# An antibody Fv against a universal stress protein

The target is a universal stress protein from Lactobacillales, or possibly one domain of it. The binding site spans an exposed strand, the helices beside it and nearby loops, mixing hydrophobic patches with charged side chains.

Target sequence: MNVNYKNILVPIDGSAQADYSFKQAVEIAKRNNAKLHLLYVIDTRNVSMSTEYQPVSLDMVEKVDKVFIDKMLEYAREQGIDAEKTVTNGNPSTLIAEAFPKEYGIDLIVIGATGKGAITRALVGSVSNYVVKNAKCDVLIVREK

Starting antibody Fv: VH: QVQLQESGPGLVKPSETLSLTCTVSGFSVSYFNHHWVRQAPGKGLEWLGVIWINGQTNYNTPFTSRLTISVDTSKNQFSLKLSSVTAADTAVYYCARELHLAFDHWGQGTLVTVSS VL: EIVLTQSPDFQSVTPKEKVTITCRASQSTGSFLHWYQQKPDQSPKLLIKHADELQSGIPSRFSGSGSGTDFTLTINSLEAEDAATYYCQQSRSYPWTFGQGTKLEIK

Modelled complex:
Amino acid sequence: MNVNYKNILVPIDGSAQADYSFKQAVEIAKRNNAKLHLLYVIDTRNVSMSTEYQPVSLDMVEKVDKVFIDKMLEYAREQGIDAEKTVTNGNPSTLIAEAFPKEYGIDLIVIGATGKGAITRALVGSVSNYVVKNAKCDVLIVREK
Amino acid sequence: QVQLQESGPGLVKPSETLSLTCTVSGFSVSYFNHHWVRQAPGKGLEWLGVIWINGQTNYNTPFTSRLTISVDTSKNQFSLKLSSVTAADTAVYYCARELHLAFDHWGQGTLVTVSS
Amino acid sequence: EIVLTQSPDFQSVTPKEKVTITCRASQSTGSFLHWYQQKPDQSPKLLIKHADELQSGIPSRFSGSGSGTDFTLTINSLEAEDAATYYCQQSRSYPWTFGQGTKLEIK
């Protein structure tokens, strides 16, 4: 029986909780010699579609992708971690819990207790709650101290 | 593993409806936006349209009156119907998955010939 | 509608040489410009996404550059297996569009 993690998924949303959970995931990847998969999901559940143009928010998201996700990749690779990123749009809950773990063979999801738009007093945000309930692999909920 | 595969009749008569199905595996069809793209023999790629995860569609201008893209989640499939076809609709038809505004996976393509 | 114009339409090249293909957009695409390779009787394969991001599994001899309206695909040391047709594609606005294609052949 293999008890070491080999593929770790770390969802990113630009929040302080996501930054902290990312740092924890890097340390876990070092101890396990695991590959780190960064996943940024642009939540489009509430985005209105234009018939002619992509929403202006996609320009903003691409800018965010270049600035902080690439910095996170650099940080992980400087630590000797094999790391890659995926950026997509869709439903964060199903993509994080189901789609990408299956596609990448994820055996651990490291996720913050709350996300970008959550009230910090909440015990677990809606995405993290869905992931804990529905993922087929181990889930580590990280709280900012 | 992620796969997309087109299926349907290879021969369609003029004025009839071309109907194709794309079967996806390795993921749920409802988790990504999906597209149809075609290529007439010896010609370039032509985008036909998209269906979003929320069910909204957008079709290329020449096809807005003839094209329907739909999803069947229970079969993990999405489909294309193109009505009133002519010889100009003879092409290889591809289905494709969208990942962050690019096509990261394509079906193998299926040739549809419109001929009397 | 954003029209994409590639240059050249066709190029016959010697192995190990550097190849440059350009794509010019009629309106700014930002960085929503992608490159595909299509070998005869095969489906297209994503090479470069978002102007300059190499797709996983694609050899590092491929690179992309540009933004806005002017984009370049570069093959730094051509291999025989790179003989194919190359397409740029924009996803900035619907309808999404492809360039007319650039066919590369090996001398």
């Amino acid at each position: 029986m293999n008890v070491n993690y080999k593929n770790i998924l770390v969802p990113i949303d630009g929040s302080a909780q996501a930054d902290y959970s990312f740092k924890q995931a890097v340390e876990i990847a070092k101890r396990n010699n695991a590959k780190l998969h960064l996943l940024y999901v642009i939540d489009t559940r509430n985005v209105s579609m234009s018939t002619e143009y992509q929403p202006v928010s996609l320009d903003m998201v691409e800018k965010v992708d270049k600035v902080f996700i690439d910095k996170m990749l650099e940080y992980a690779r400087e630590q000797g971690i094999d790391a890659e990123k995926t950026v997509t749009n869709g439903n964060p809950s199903t993509l994080i819990a189901e789609a990408f773990p299956k596609e990448y063979g994820i055996d651990l999801i490291v996720i913050g207790a709350t996300g970008k738009g959550a009230i910090t007093r909440a015990l677990v945000g809606s995405v993290s709650n869905y992931v804990v309930k529905n993922a087929k692999c181990d889930v580590l909920i990280v709280r900012e101290k | 593993q992620v796969q997309l595969q087109e299926s349907g009749p290879g021969l369609v008569k003029p004025s009839e409806t071309l109907s194709l199905t794309c079967t996806v595996s390795g993921f749920s069809v409802s988790y990504f936006n999906h597209h149809w793209v075609r290529q007439a023999p010896g010609k370039g790629l032509e985008w036909l349209g998209v269906i979003w995860i929320n069910g909204q569609t957008n079709y290329n201008t020449p096809f807005t009156s003839r094209l329907t893209i739909s999803v069947d989640t229970s079969k993990n499939q999405f489909s294309l119907k193109l009505s009133s076809v002519t010889a100009a609709d003879t092409a290889v038809y591809y289905c494709a998955r969208e990942l962050h505004l690019a096509f990261d996976h394509w079906g193998q393509g299926t040739l549809v010939t419109v001929s009397s | 509608e954003i029209v994409l114009t590639q240059s050249p339409d066709f190029q016959s090249v010697t192995p190990k040489e550097k190849v440059t293909i350009t794509c010019r957009a009629s309106q700014s695409t930002g960085s929503f410009l992608h490159w595909y390779q299509q070998k005869p009787d095969q489906s297209p394969k994503l090479l470069i996404k978002h102007a300059d991001e190499l797709q996983s599994g694609i050899p590092s001899r491929f690179s992309g550059s540009g933004s806005g309206t002017d984009f370049t695909l570069t093959i730094n040391s051509l291999e025989a297996e790179d003989a194919a047709t190359y397409y740029c594609q924009q996803s900035r606005s619907y309808p999404w569009t492809f360039g007319q294609g650039t066919k590369l052949e090996i001398k």

All structures and effects described here come from computation, and none has been measured by experiment. Residues are numbered sequentially along each chain, without a standard antibody scheme. Each trial mutates the template, meaning the best design so far, and is compared with it.

## The rim of the site and the central strand

Heavy-chain Gly26 only grazes target Lys102, while heavy-chain Trp52 rests against target Met49. How does the heavy-chain G26D+W52F variant bind compared with the starting design?

It is predicted to bind more tightly and becomes the template. Asp26 forms a salt bridge with target Lys102, Phe52 lies against target Pro55, and heavy-chain His100 and light-chain His50 gain hydrogen bonds to target Asp65 and Lys66, respectively. The new charge pair or the smaller ring may help, but their effects cannot be separated here.

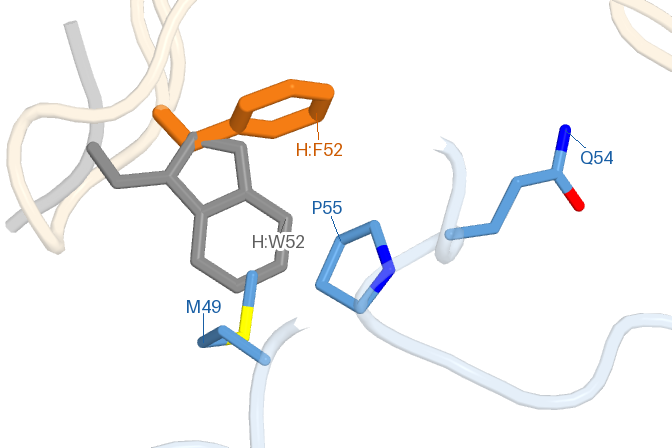
Heavy-chain W52F, with the old side chain in gray, the new one in orange, and target Met49, Gln54 and Pro55 in blue. The close-ups each come from a single predicted structure, whose polar contacts are dashed; the text goes by what most predictions agree on, which may be fewer bonds.

Heavy-chain Leu99 sits against target Thr86, Thr88 and Phe100. Light-chain Glu53 pairs with target Lys66 and Lys85, near the like charges of Asp65 and Asp70. Does heavy-chain L99I + light-chain E53D improve affinity?

No, predicted affinity is about steady, and the template stays. Ile99 loses target Thr86, while Asp53 loses target Lys66 but also moves clear of Asp65. Reduced repulsion may offset the lost contacts.

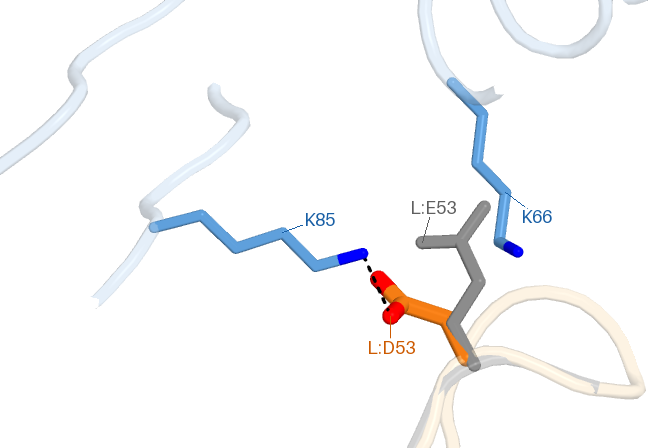
Light-chain E53D beside target Lys66 and Lys85, with the old binder overlaid on the new pose.

Heavy-chain His100 hydrogen-bonds to target Asp65 and leans on both it and Val87. Is H100F affinity-enhancing, affinity-reducing or neutral?

It is computed to be roughly neutral and is not kept. Phenylalanine touches the same residues without the hydrogen bond, which suggests that this bond brings little net benefit.

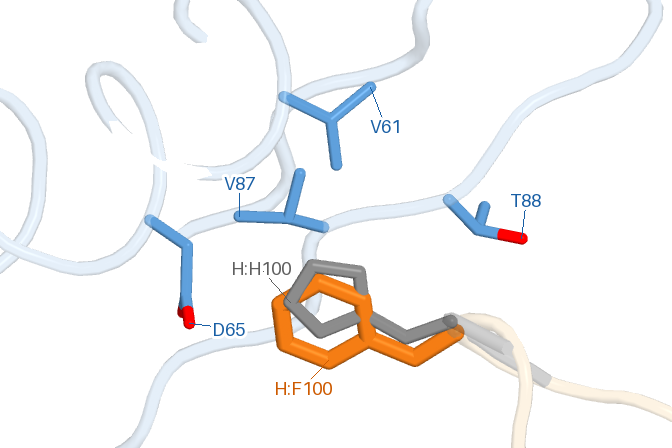
Heavy-chain H100F with target Val61, Asp65, Val87 and Thr88.

## The outer loop and the charged edges

Heavy-chain Gln56, in CDR-H2, lies against target Met49. How does Q56E compare with the template?

It is predicted to bind about as well, so glutamine stays. Glu56 hydrogen-bonds to target Ser48 and the backbone of Met49 and Ser50, while light-chain Tyr94 loses target Gln54. The cost of stripping water from a carboxylate may cancel what the new bonds provide.

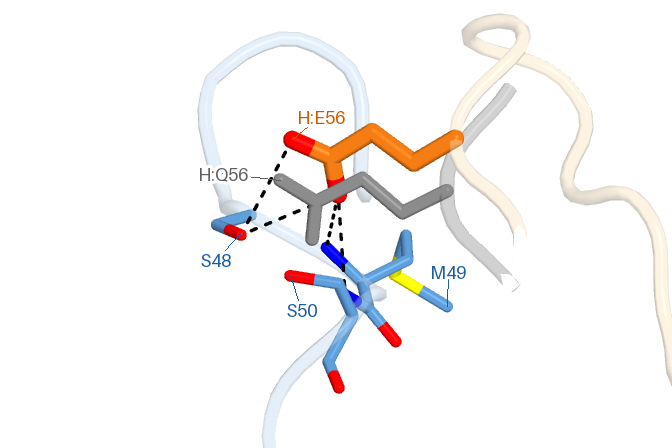
Heavy-chain Q56E with target Ser48, Met49 and Ser50.

Heavy-chain Asp104 sits close to another negative charge, target Glu103. Does D104S raise affinity?

No, modelled affinity drops, and the mutation is set aside. Ser104 has no lasting target contact, and heavy-chain His100 loses its hydrogen bond to target Asp65. These contacts do not readily explain the drop. Aspartate may help shape the base of CDR-H3, a role that could outweigh its repulsion.

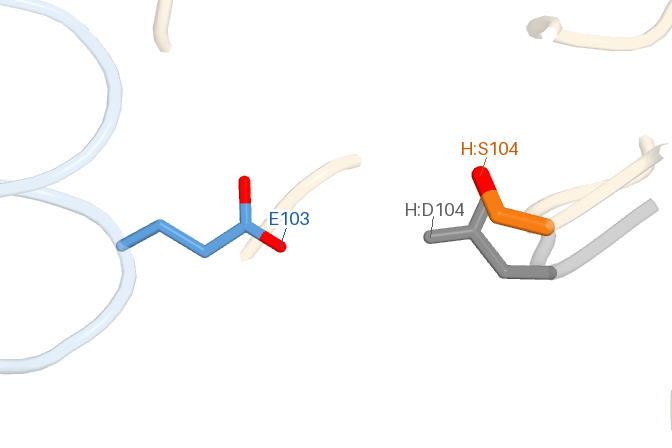
Heavy-chain D104S beside target Glu103.

Heavy-chain Gln56 touches target Met49, and light-chain Asp52 forms a salt bridge with target Lys66. How should heavy-chain Q56I + light-chain D52Q be classed?

It is predicted to be affinity-reducing, leaving the template unchanged. Ile56 contacts target Met49 and Tyr53, but Gln52 finds no stable partner, and light-chain His50 and Glu53 also let go of target Lys66. Losing that whole network may outweigh the added packing, though neither mutation is tested alone.

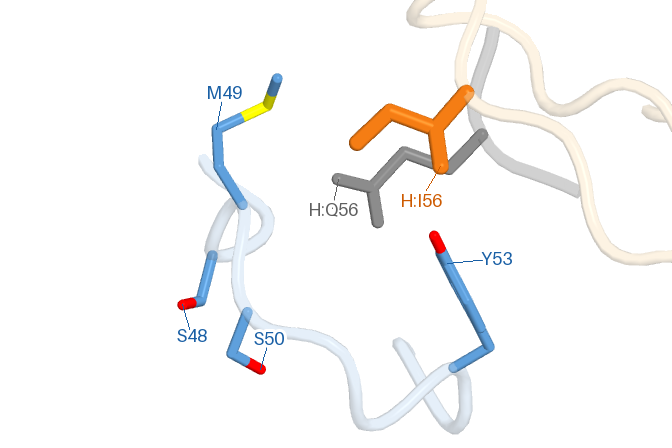
Heavy-chain Q56I with target Ser48, Met49, Ser50 and Tyr53.

## The strand and its flanking helices

The ring of heavy-chain His100 lies against target Val87 and Asp65, hydrogen-bonding to the latter. How does the H100A variant bind?

It is predicted to bind more tightly and becomes the template. The backbone of Ala100 hydrogen-bonds to target Thr88. Other contacts shift too: heavy-chain Ile53 reaches target Asn91, and heavy-chain Asp26 loses its salt bridge. Since histidine and phenylalanine fare alike, removing bulk probably lets CDR-H3 settle against the strand.

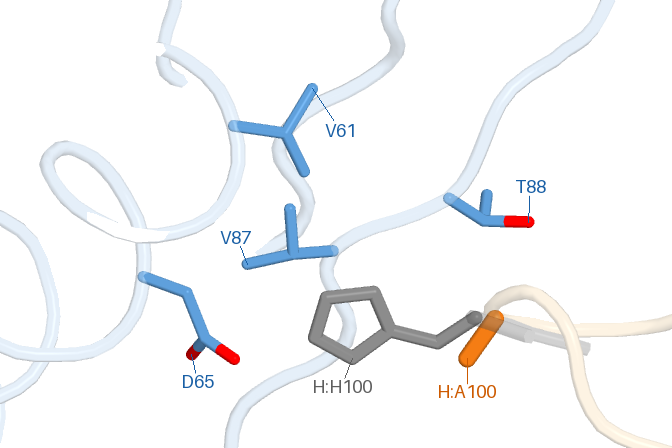
Heavy-chain H100A with target Val61, Asp65, Val87 and Thr88.

Heavy-chain Phe32 covers target Leu95 and Ala99, while light-chain Arg92 touches target Leu58 and pairs with Asp59. Does heavy-chain F32L + light-chain R92K improve affinity?

No, computed affinity holds about level, and neither mutation is kept. Leu32 retains target Leu95, and Lys92 reproduces the arginine's contacts. Preserving hydrophobic character at one position and positive charge at the other seems sufficient.

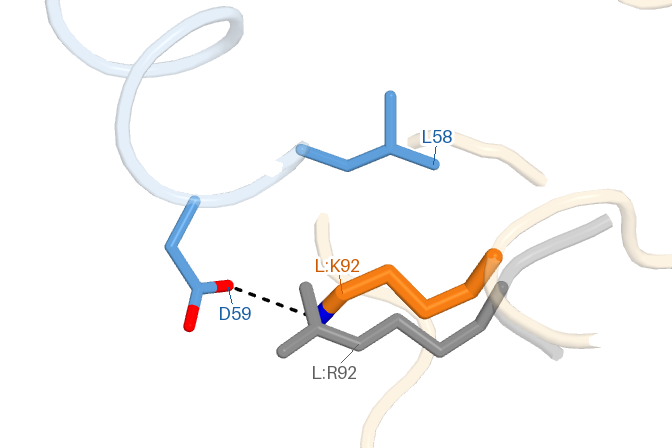
Light-chain R92K beside target Leu58 and Asp59.

Light-chain Phe32 lies on a target helix at Leu58, Val61 and Glu62. Is F32R enhancing, reducing or neutral?

It is affinity-reducing in the prediction, so phenylalanine stays. Arg32 only brushes target Leu58 and Glu62, forming no salt bridge, and light-chain His50 and Asp52 lose their bonds to the same helix. Despite the nearby acid, this patch appears to prefer a hydrophobic ring.

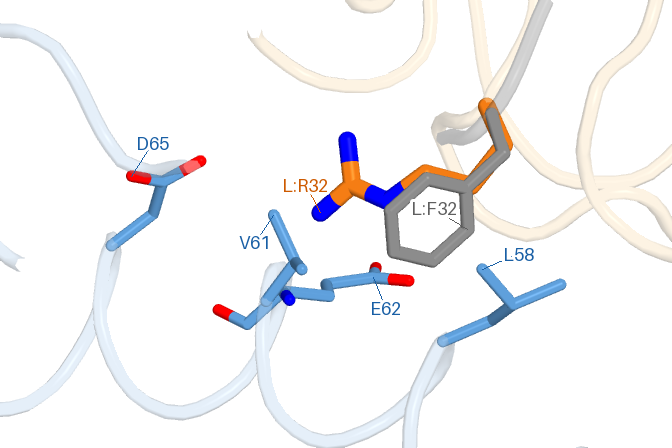
Light-chain F32R with target Leu58, Val61, Glu62 and Asp65.

## CDR-H2 and the target loops

In the current template, heavy-chain Phe52 rests on target Met49. How does F52A compare?

It is expected to bind much as the template does and is not carried forward. Ala52 still touches target Met49, and light-chain Tyr94 joins it there. A large ring seems dispensable here, perhaps because a neighbour can share the packing.

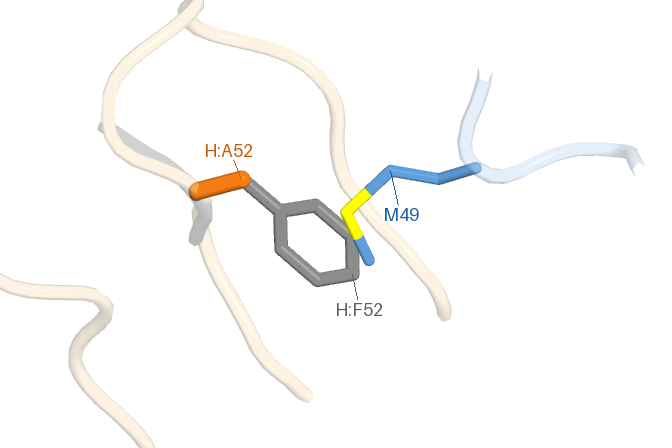
Heavy-chain F52A beside target Met49.

Heavy-chain Ile53 fits against target Gly90 and Asn91, and light-chain Asp52 pairs with target Lys66. Does heavy-chain I53N + light-chain D52E increase affinity?

No, predicted affinity falls, and the template stands. Glu52 keeps the salt bridge, but Asn53 only skims the target, and heavy-chain Asn54 loses its bond to the backbone of target Val47. Poorer packing at position 53 is a plausible cause, although the longer light-chain acid may contribute.

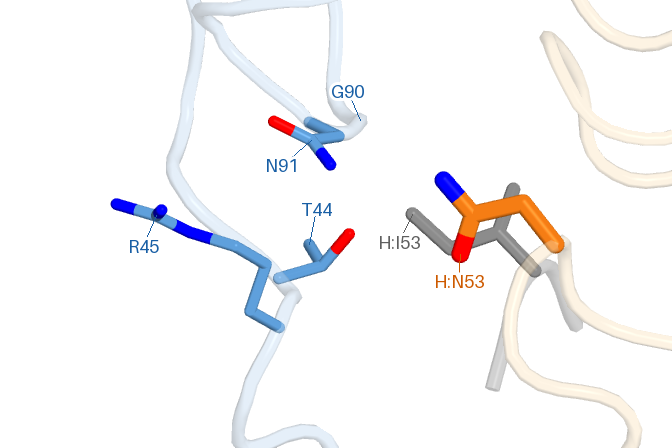
Heavy-chain I53N with target Thr44, Arg45, Gly90 and Asn91.

Heavy-chain Asn54 hydrogen-bonds to the backbone of target Val47, while heavy-chain Ala100 uses its own backbone to bond with target Thr88. Which category fits heavy-chain N54G+A100H?

The pair is modelled as affinity-reducing and is dropped. Gly54 makes no consistent contact, and its CDR-H2 neighbours lose contacts with target Met49 and Asn91. His100 returns to target Asp65 and Val87 without the Thr88 bond. The earlier H100A trial suggests that histidine accounts for some of the loss, while glycine's share is unknown.

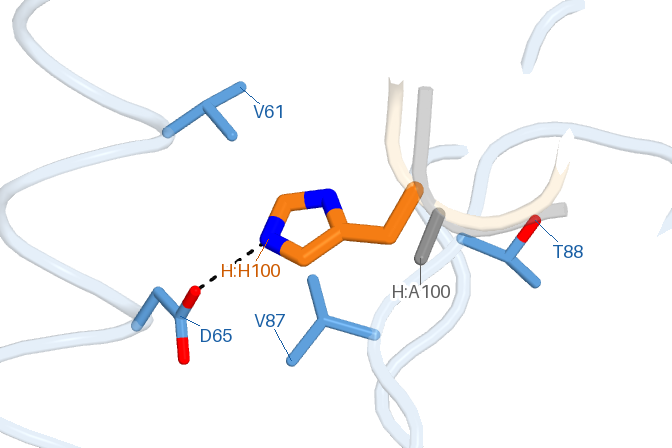
Heavy-chain A100H with target Val61, Asp65, Val87 and Thr88.

## CDR-H3 and the surrounding contacts

Heavy-chain Asp26 now scarcely reaches target Lys102, while heavy-chain Leu99 nestles against target Thr86, Thr88 and Phe100. How does the heavy-chain D26Y+L99S variant bind?

It is predicted to bind more weakly than the template and is not kept. Tyr26 lies against target Lys102 with a backbone hydrogen bond, and heavy-chain Phe27 gains contacts nearby. However, Ser99 only grazes target Thr88, and several light-chain contacts disappear. The gains at the rim probably cannot replace leucine's central packing, though the pair leaves this unproven.

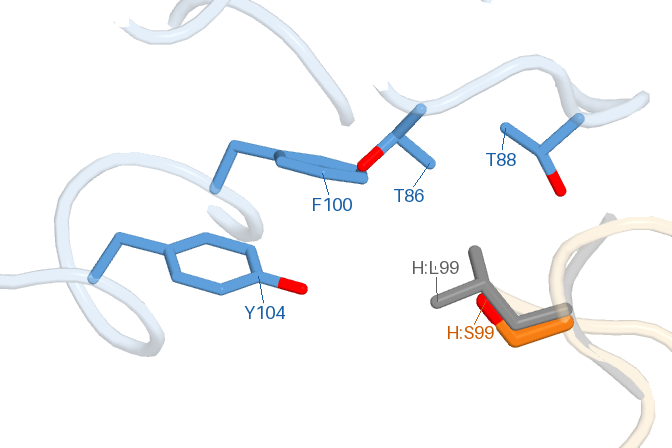
Heavy-chain L99S with target Thr86, Thr88, Phe100 and Tyr104.

In this template, heavy-chain Gln56 hydrogen-bonds to the backbone of target Met49. Does Q56E improve affinity in this setting?

No, computed affinity is again about steady, and glutamine remains. Glu56 trades the hydrogen bond for contact with target Ser48. The target loop seems to accommodate either polar side chain.

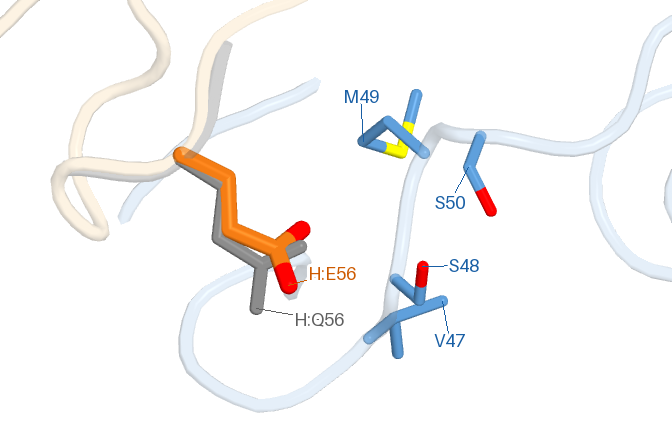
Heavy-chain Q56E with target Val47, Ser48, Met49 and Ser50.

Heavy-chain Glu98 forms a hydrogen bond with target Asn89. How should E98H be classed?

It is predicted to be affinity-reducing, so glutamate stays. His98 has no persistent contact with the target. Its shorter, stiffer side chain probably cannot meet the asparagine's amide as the carboxylate does.

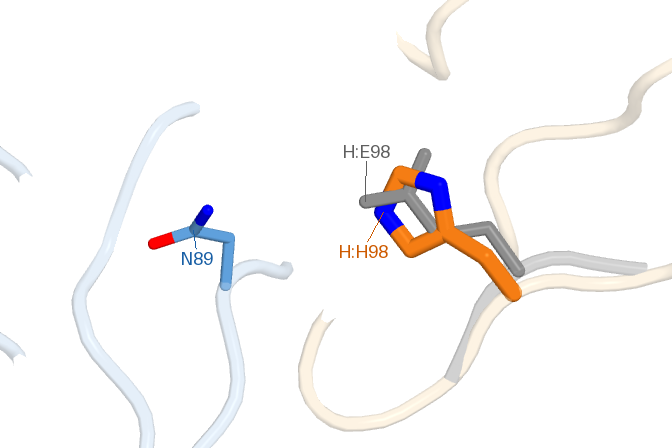
Heavy-chain E98H beside target Asn89.

Light-chain Asp52 makes a salt bridge with target Lys66. How does D52N bind relative to the template?

Its predicted binding is about the same, and the template is retained. Asn52 only brushes target Lys66, and light-chain His50 loses its hydrogen bonds to target Asp65 and Lys66. These links may be worth little in competition with water, so the earlier drop involving D52Q is hard to blame on this salt bridge alone.

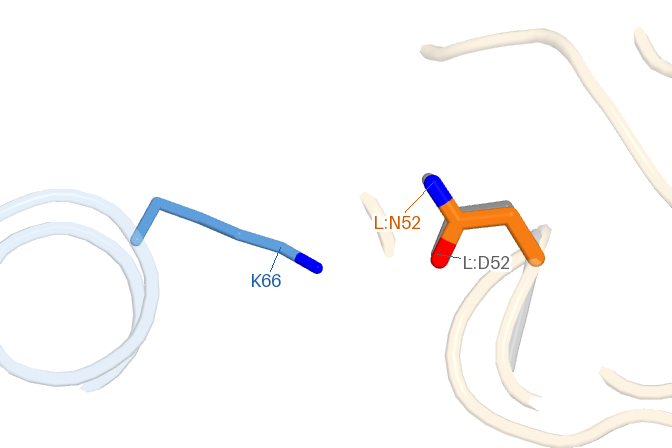
Light-chain D52N beside target Lys66.

Heavy-chain Leu101 makes only glancing contact with target Leu58 and Asn89. Does L101Y improve affinity?

Yes, predicted affinity improves, and the variant becomes the template. Tyr101 fits against target Leu58 and Val61 on the helix and Thr88 and Asn89 on the strand. Heavy-chain Ile53 also reaches target Arg45, and light-chain Ser31 reaches target Lys66. The larger ring likely fills space that leucine leaves open.

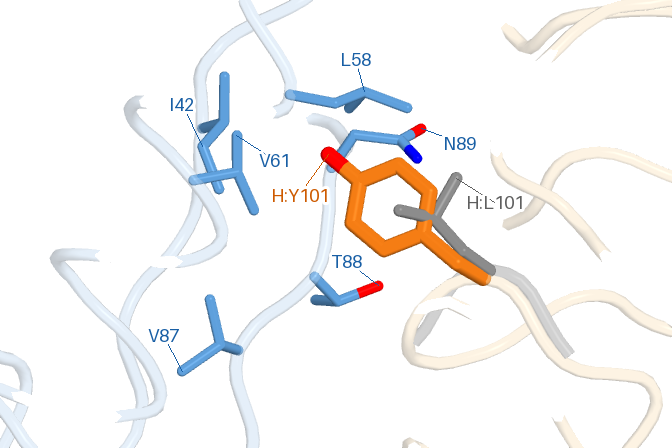
Heavy-chain L101Y with target Ile42, Leu58, Val61, Val87, Thr88 and Asn89.

## The whole interface

The best design carries heavy-chain G26D+W52F+H100A+L101Y with an unchanged light chain. It is predicted to bind far better than the starting design, and its interface is modelled with confidence.

Final sequence: VH: QVQLQESGPGLVKPSETLSLTCTVSDFSVSYFNHHWVRQAPGKGLEWLGVIFINGQTNYNTPFTSRLTISVDTSKNQFSLKLSSVTAADTAVYYCARELAYAFDHWGQGTLVTVSS VL: EIVLTQSPDFQSVTPKEKVTITCRASQSTGSFLHWYQQKPDQSPKLLIKHADELQSGIPSRFSGSGSGTDFTLTINSLEAEDAATYYCQQSRSYPWTFGQGTKLEIK

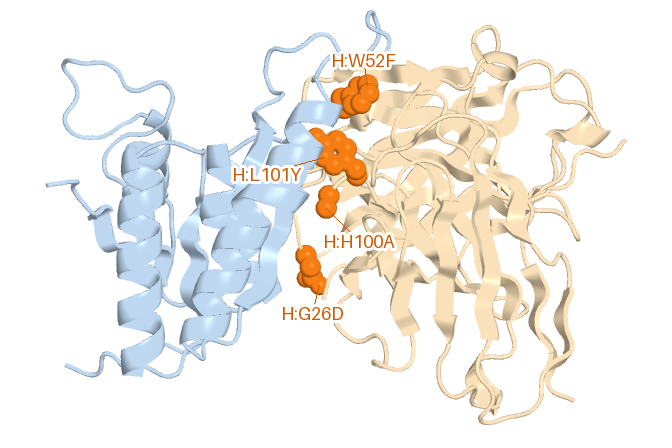
The final complex, with the target in pale blue, the binder in pale orange, and side chains that differ from the start as orange spheres.

The predictions favor a CDR-H3 fitted closely to the target strand from Thr86 to Asn89. On the heavy chain, that means glutamate at 98 for hydrogen bonding, a branched hydrophobic residue at 99, a small residue at 100 that lets the backbone approach, and tyrosine at 101 to span strand and helix.

Around this centre, they favor light-chain Phe32 against target Leu58 and Val61, and retaining heavy-chain Asp104 despite its acidic neighbour on the target. Heavy-chain Ile53 and Asn54 also look worth keeping, although that evidence comes from paired mutations. There is more freedom at heavy-chain 52 (phenylalanine or alanine), heavy-chain 56 (glutamine or glutamate) and light-chain 52 (aspartate or asparagine).

The predictions argue against histidine at heavy-chain 98, a bulky ring at heavy-chain 100, arginine at light-chain 32, serine at heavy-chain 104 and, probably, a small polar residue at heavy-chain 99. Overall, they reward a close fit at the centre more reliably than extra contacts at the rim.